# Editing a nanobody against L-rhamnose mutarotase

A tryptophan on a loop of L-rhamnose mutarotase meets three residues of the starting nanobody at once. Nearby, the target offers loop backbone for hydrogen bonding and a helical surface rich in acidic side chains.

Target sequence: MWEWPRVSKSIAQVLDLQNDPEIIAKYEEYHRNVWPEVIDALKGIGIERMEIFRIGNHLFMYCTVPDNFDPRLDFQSYTSSKRAEEWNDLMSTFQQKVPEAEESDWWTPMSLAFDSKWFE

Starting binder sequence: EVQLLESGGGEVQPGGSLRLSCAASGFNFEWALMSWYRQAPGKQREWVSEIDPYRPLKYAESVKGRFTISRDNAKNTLYLQMSSLRAEDTAVYYCAKVSLGMYGETIPHWGQGTLVTVKP

The predicted pose of the binder on its target:
Amino acid sequence: MWEWPRVSKSIAQVLDLQNDPEIIAKYEEYHRNVWPEVIDALKGIGIERMEIFRIGNHLFMYCTVPDNFDPRLDFQSYTSSKRAEEWNDLMSTFQQKVPEAEESDWWTPMSLAFDSKWFE
Amino acid sequence: EVQLLESGGGEVQPGGSLRLSCAASGFNFEWALMSWYRQAPGKQREWVSEIDPYRPLKYAESVKGRFTISRDNAKNTLYLQMSSLRAEDTAVYYCAKVSLGMYGETIPHWGQGTLVTVKP
């Protein structure tokens, strides 16, 4: 039986929350009960897994996507629900850009500095 | 669909005042990141002012003290109060809503614009 090799890549991004304990707590509460339309939207654009980590008001997002994933091209062919767009607008009220962000960034992409697989 | 319709442009003498309006629909206005931009003949579009629910109002240095951004959430309307107008303020003024993509990018939506002409 033939099996197609699965090739995936990792993407990492950073963002801050407003540095207010009540805002941080509310952000986390929303993510314990994420709207179903958000999960549908992530699947629809091809994200295989997304994790968000927090320390203080700093967020780190780590996700796995197919190796050929290009969010700008894939997003152009996908229509998210109005509800998923509202979620993103709502989340933005808790968030703020990191100083490194460029004009087109909300979440700021990180460069891959090291992968142990380079030496295997 | 995001819909933005600017109004209130016109001709004015130097030192005069105008109030621009932007009627918005298709999204939750009170959560939105909203901005004004302008484009003078032969020049690139430039940022003028920004309003969001939690952060301080922001203004381009060239308009500070003369322009005031505001919003009326009950009417889904963004405003730009312009005073002490100068010839260099002549431009098409655009309302903008910044949507966030599911992947952390920003996606601007523009209105059609309203022309402000300050006579020499």

All structures and binding outcomes here are predictions, with no experimental measurements behind them. Numbering runs sequentially along each chain, without an antibody scheme.

That tryptophan, target W106, touches binder L33, L100 and T106. The binder's three recognition loops, CDR1, CDR2 and CDR3, all reach the site. Each variant edits the best binder so far, called the incumbent, and is compared with it.

## K97S/M102L

Introducing K97S/M102L into the binder sharply decreases its predicted affinity. In the incumbent's CDR3, K97 forms a salt bridge with target D89, and M102 rests against target A41 and L42. Serine removes the charge, while leucine replaces a flexible chain with a branched one. The variant cannot be placed reliably on the target, and either edit could be responsible.

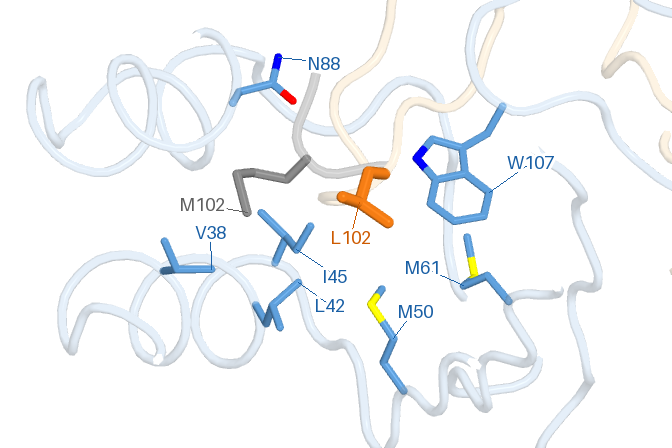
M102L is shown with the old side chain gray, the new one orange, and target residues including L42, M50 and W107 blue. The close-ups each come from a single predicted structure, whose polar contacts are dashed; the discussion ignores those that don't recur across predictions.

## T106Y

The binding outlook for T106Y is predicted to be strongly negative. In CDR3, T106 hydrogen-bonds to the backbone of target S104 and sits against target W106. A tyrosine ring may be too bulky here, although there is no dependable model of the variant to confirm it.

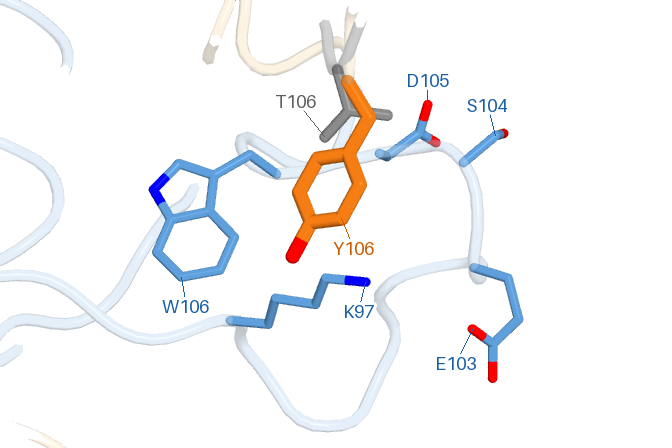
T106Y appears beside target E103, S104, D105 and W106.

## R55Y/T106D

Following R55Y/T106D, the complex shows severely impaired predicted binding. R55 in CDR2 hydrogen-bonds to the backbone of target S92 and Q95, a job suited to arginine's several donors. Tyrosine offers only one, and aspartate brings negative charge toward an acidic target loop. Both are plausible costs, but the variant's placement is uncertain.

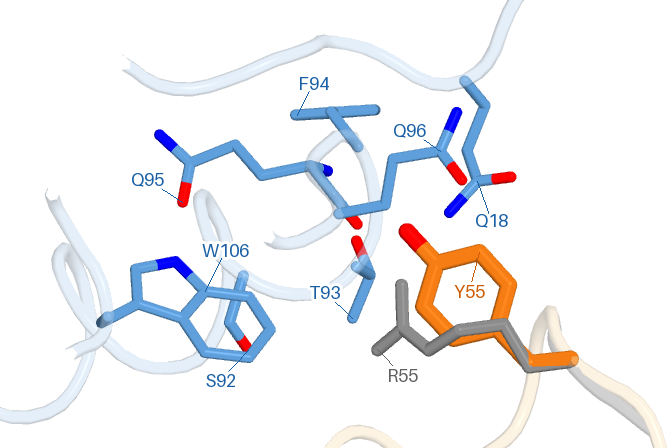
R55Y, overlaid on the earlier design's pose, appears with target S92, Q95 and W106.

## G104I

Engineered into the incumbent, G104I preserves predicted binding. This CDR3 glycine makes backbone hydrogen bonds with target W106 and W107, whereas isoleucine only grazes that loop. Elsewhere, binder M102 gains a backbone hydrogen bond to target Q13, and binder Y103 reaches target P109, perhaps compensating. The starting design remains the incumbent.

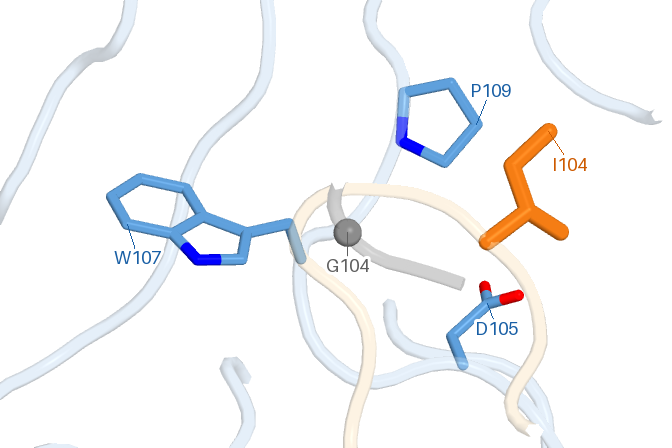
G104I appears with target D105, W107 and P109, with the old binder overlaid on the new pose.

## S99I

Benchmarked against the incumbent, S99I ranks higher for predicted binding. Serine at this CDR3 position hardly reaches target D89, but isoleucine nestles against target T79 and E85. Even polar residues have carbon surfaces, and covering them probably helps. Binder M102 also gains a backbone hydrogen bond to target Q13, and binder Y103 meets target R72. S99I is carried forward.

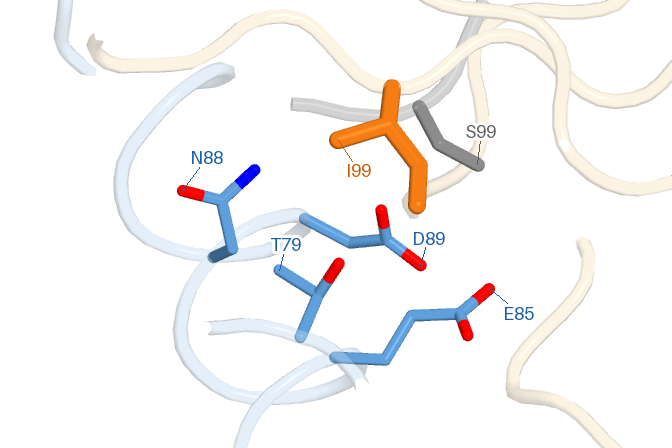
S99I is shown among target T79, E85, N88 and D89.

## I99N/G101K

Introducing I99N/G101K greatly decreases predicted affinity. Asparagine gives up isoleucine's packing and only brushes target E85 and N88. Nearby in CDR3, G101 has a backbone hydrogen bond with target W107; lysine bonds to the backbone of target Q76 instead. Either loss could contribute, and the pair does not separate them.

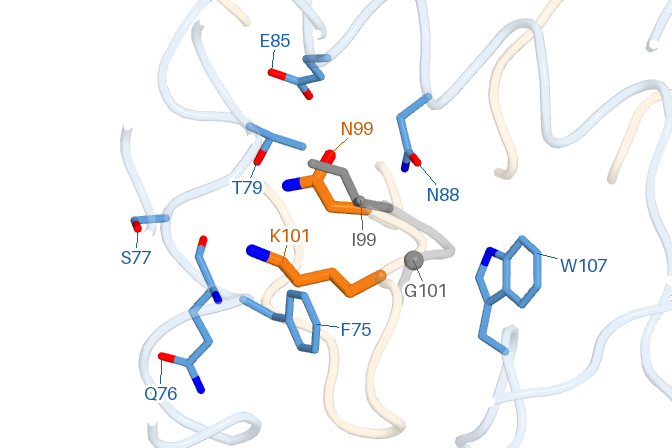
I99N/G101K appears with target Q76, T79, E85 and W107.

## W31T

For W31T, the computed binding outlook is strongly negative. W31 in CDR1 lays its broad ring against target D89 and L90. Threonine is probably too small to cover this stretch of helix, though the variant yields no trustworthy arrangement to inspect.

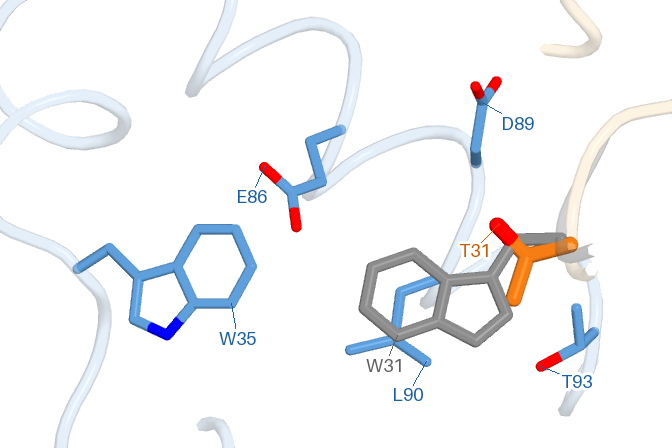
W31T is shown near target W35, D89, L90 and T93.

## I99L

Following I99L, the complex shows essentially unchanged predicted binding. Leucine keeps the contact with target T79 and trades target E85 for N88. The position seems to accept either branching pattern in a hydrophobic side chain of this size. The incumbent keeps I99.

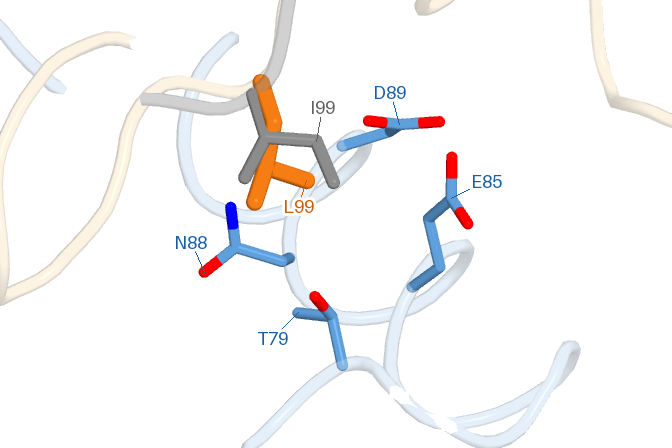
I99L appears among target T79, E85, N88 and D89.

## L100D/Y103S

Engineered into the incumbent, L100D/Y103S is predicted to loosen binding drastically. In CDR3, L100 lies against target S92 and W106 while its backbone bonds to target N88. Binder Y103 covers target P71, R72 and F75. Smaller polar replacements would plausibly strip packing from both patches, but no reliable complex emerges and neither edit is tested alone.

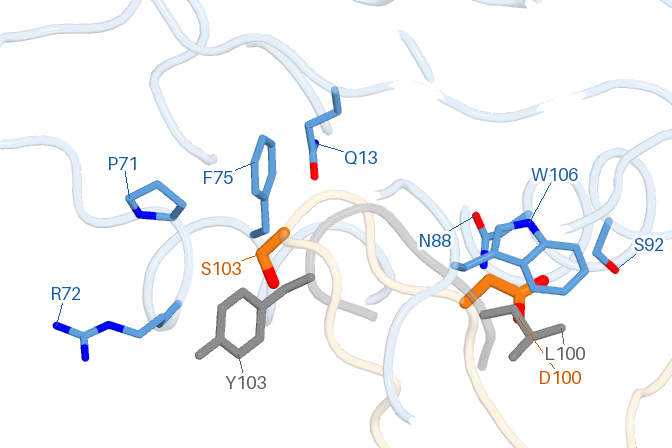
L100D/Y103S is shown with target P71, R72, F75, S92 and W106.

## N28V

Benchmarked against the incumbent, N28V ranks higher for computed binding. Asparagine in CDR1 only skims target E86, while valine packs against it. The gain may come from a compact nonpolar group fitting along the glutamate's carbon stem. N28V joins S99I in the incumbent.

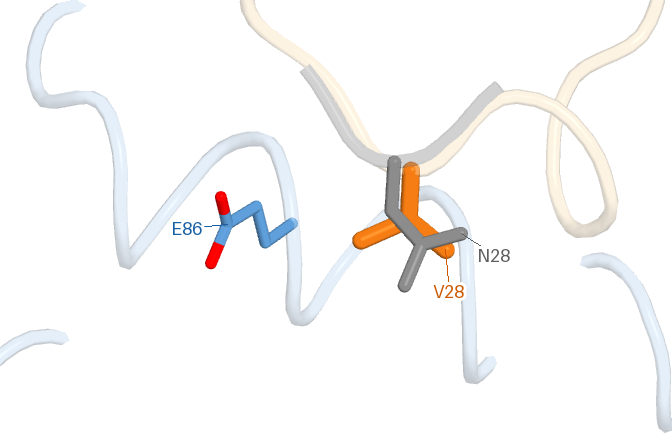
N28V appears next to target E86.

## W31Y/G101L

Introducing W31Y/G101L leaves predicted affinity about the same. Tyrosine retains the contacts with target D89 and L90 and swaps target W35 for E86, suggesting that another aromatic ring can serve where threonine cannot. Leucine exchanges glycine's backbone bond to target W107 for packing against target Q76, and binder L100 loses target S92. Gains and losses may cancel; neither edit is kept.

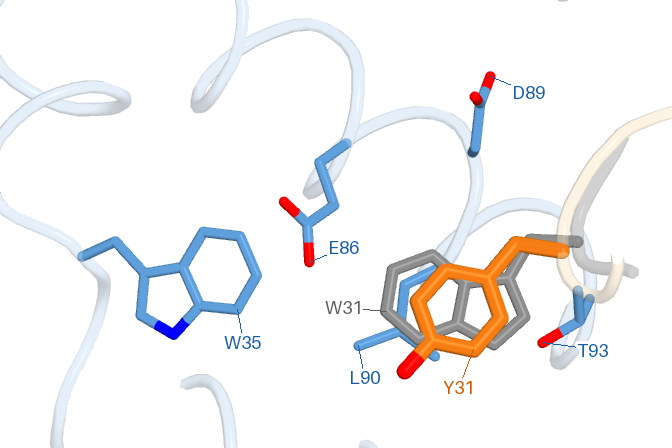
W31Y is shown with target W35, E86, D89 and L90.

## L100V

The predicted binding outlook for L100V is neutral. Valine keeps the backbone hydrogen bond to target N88 and the contact with target W106, but no longer reaches target S92, which therefore seems the more dispensable partner. Elsewhere, binder R55 gains target W106, binder V28 loses target E86, and binder K58 approaches the like-charged target K97. L100 stays.

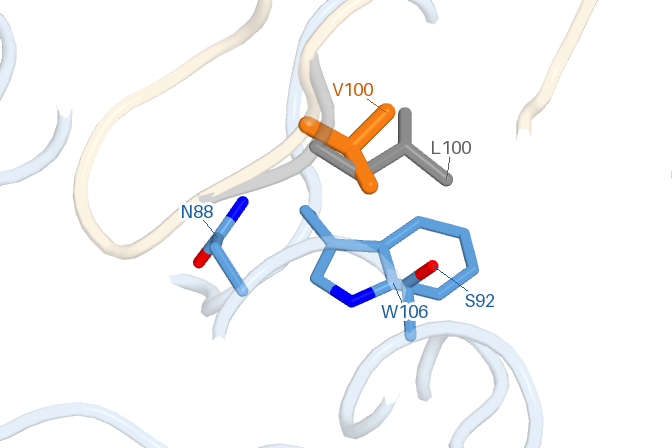
L100V appears beside target N88, S92 and W106.

## G101R

Following G101R, the modelled complex shows impaired binding. Arginine touches target Q76 and bonds to its backbone, while glycine's bond to target W107 disappears. The leucine variant loses that bond too, without an overall penalty, so length or positive charge may be the problem. That reading also fits the lysine variant.

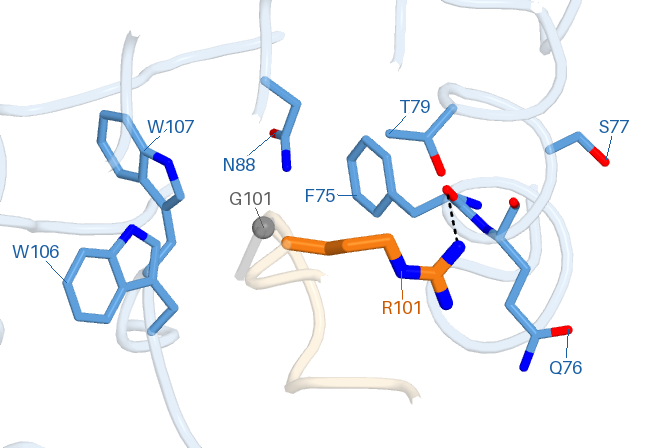
G101R is shown among target F75, Q76, T79 and W107.

## I99P

Engineered into the incumbent, I99P loosens predicted binding. Proline still contacts target T79 and E85, and binder I107 gains target Q76, but binder E105 loses its backbone hydrogen bond with target S104. Proline's constrained backbone may reshape CDR3, imposing a cost several residues away.

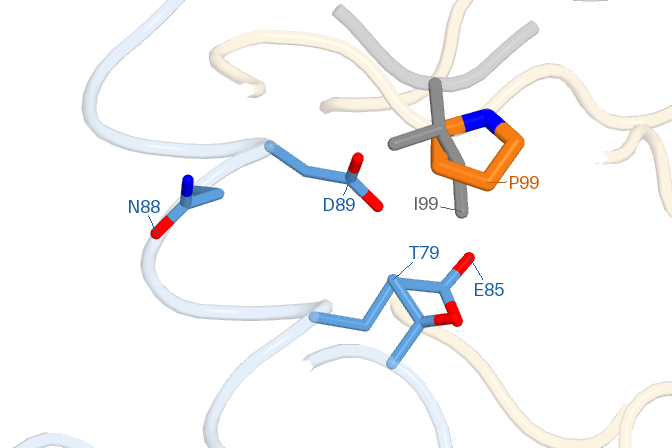
I99P appears with target T79, E85, N88 and D89.

## P53E/G104N

Benchmarked against the incumbent, P53E/G104N ranks higher for predicted binding. In CDR2, proline's contact with target T93 gives way to a glutamate with no steady partner. Binder G104 by now only grazes target S104, D105 and W106, and asparagine adds just a light touch on target R72.

These direct contacts do not explain the gain. It may arise nearby, where binder R55 now leans on target W106, and binder Y103 gains a backbone hydrogen bond with that tryptophan and packing against target P109. Both edits are carried forward, though neither can be credited alone.

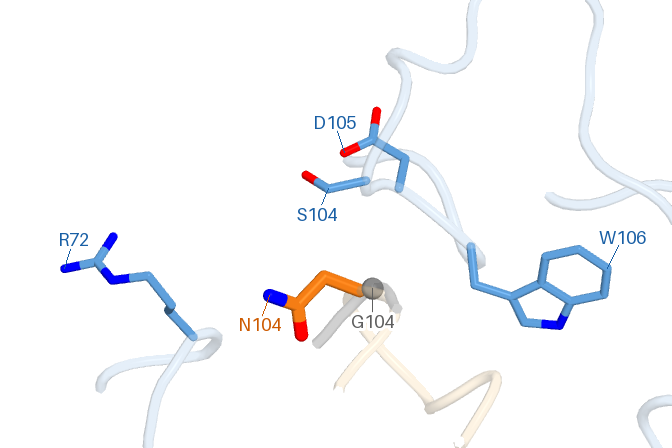
G104N is shown near target R72, S104, D105 and W106.

## T106P

Introducing T106P steeply decreases predicted affinity. In this incumbent, T106 rests against target Q76, whereas proline finds no lasting contact. The binder shifts: its L100 leaves target S92, its M102 leaves target M50, and its Y103 loses the backbone bond with target W106. Proline probably disturbs the loop shape supporting all three.

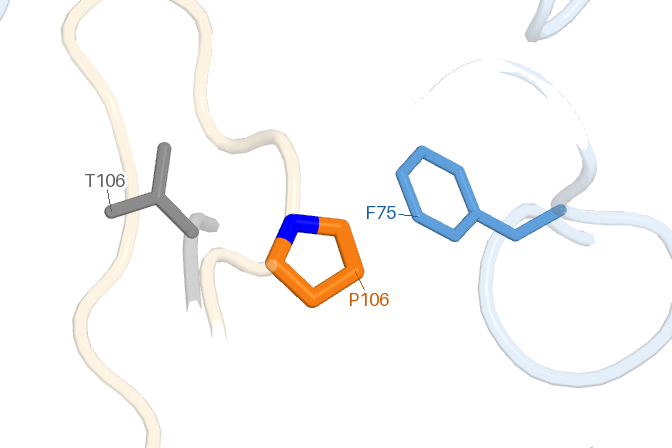
T106P appears with target F75, with the old binder overlaid on the new pose.

## R55H/T106P

For R55H/T106P, the predicted binding outlook is negative. Histidine keeps arginine's bond to the backbone of target Q95 and touches target Q96, but loses target S92 and W106. Proline now contacts target S104. The same three CDR3 contacts disappear as with T106P alone, although others form, including a backbone bond between binder G101 and target W107. The milder penalty suggests that histidine helps the complex accommodate proline.

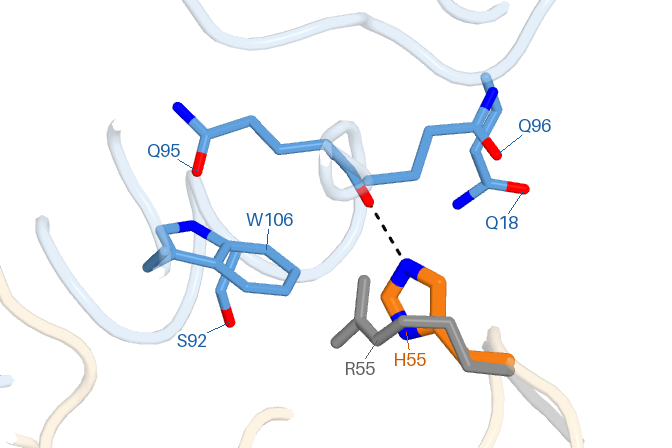
R55H is shown with target S92, Q95, Q96 and W106.

## D52L/R55H

Following D52L/R55H, the complex shows roughly unchanged predicted binding. D52 in CDR2 has no stable target contact, while leucine reaches target T93. Histidine again keeps target Q95 and loses S92 and W106, this time bonding to target Q18 and touching target T93. Other contacts rearrange, with binder I99 losing target T79 and binder Y103 its bond to target W106. The exchanges appear to balance, and the incumbent stands.

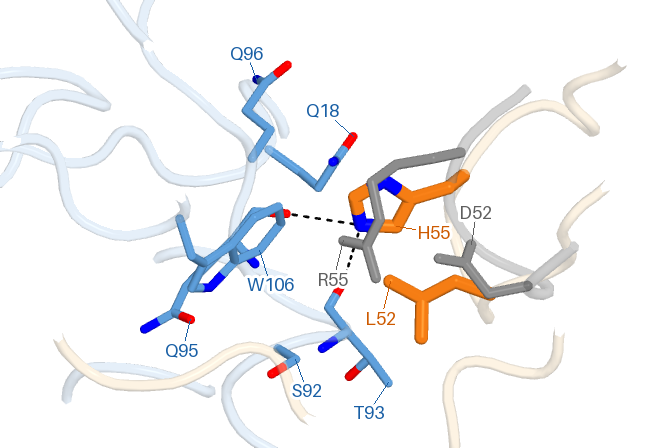
D52L/R55H appears with target Q18, T93, Q95 and W106.

## The final design: N28V/P53E/S99I/G104N

The best design of the series carries four edits and ranks far above the start for predicted binding. Its interface is modelled with confidence.

Final binder sequence: EVQLLESGGGEVQPGGSLRLSCAASGFVFEWALMSWYRQAPGKQREWVSEIDEYRPLKYAESVKGRFTISRDNAKNTLYLQMSSLRAEDTAVYYCAKVILGMYNETIPHWGQGTLVTVKP

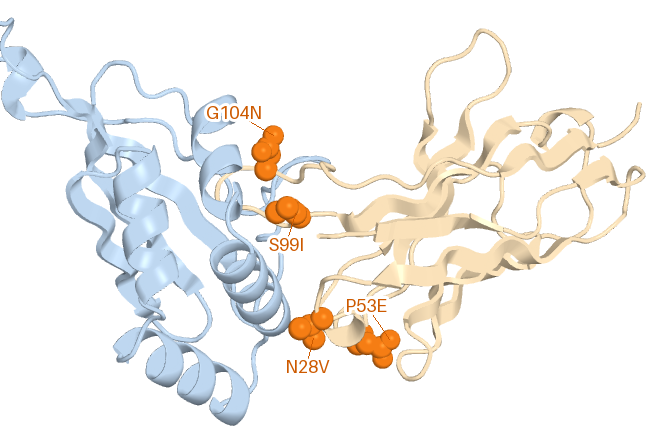
The whole final complex shows the target in pale blue and the binder in pale orange, with the side chains of N28V/P53E/S99I/G104N as orange spheres.

## What this target wants from a binder

Along the target's acidic helical surface, the predictions favor nonpolar packing beside a complementary charge. The binder supplies valine at 28, an aromatic ring at 31, and isoleucine or leucine at 99. In the final model, its K97 forms salt bridges with target E85 and D89.

Around target W106, they favor leucine or valine at binder position 100 and a hydrogen-bond donor at 55 that reaches the backbone of target Q95: arginine, or histidine alongside D52L. Binder M102 covers target M50, F75 and Y78, while binder Y103 and E105 pair with the target's loop backbone. Binder E53 and N104 are favored as a pair, perhaps indirectly, and threonine remains the best residue tried at 106.

The predictions argue against proline at binder positions 99 and 106, a long positive side chain at 101, and a small one at 31. They also disfavor variants that remove binder K97 and M102 together, or put small polar residues at both 100 and 103.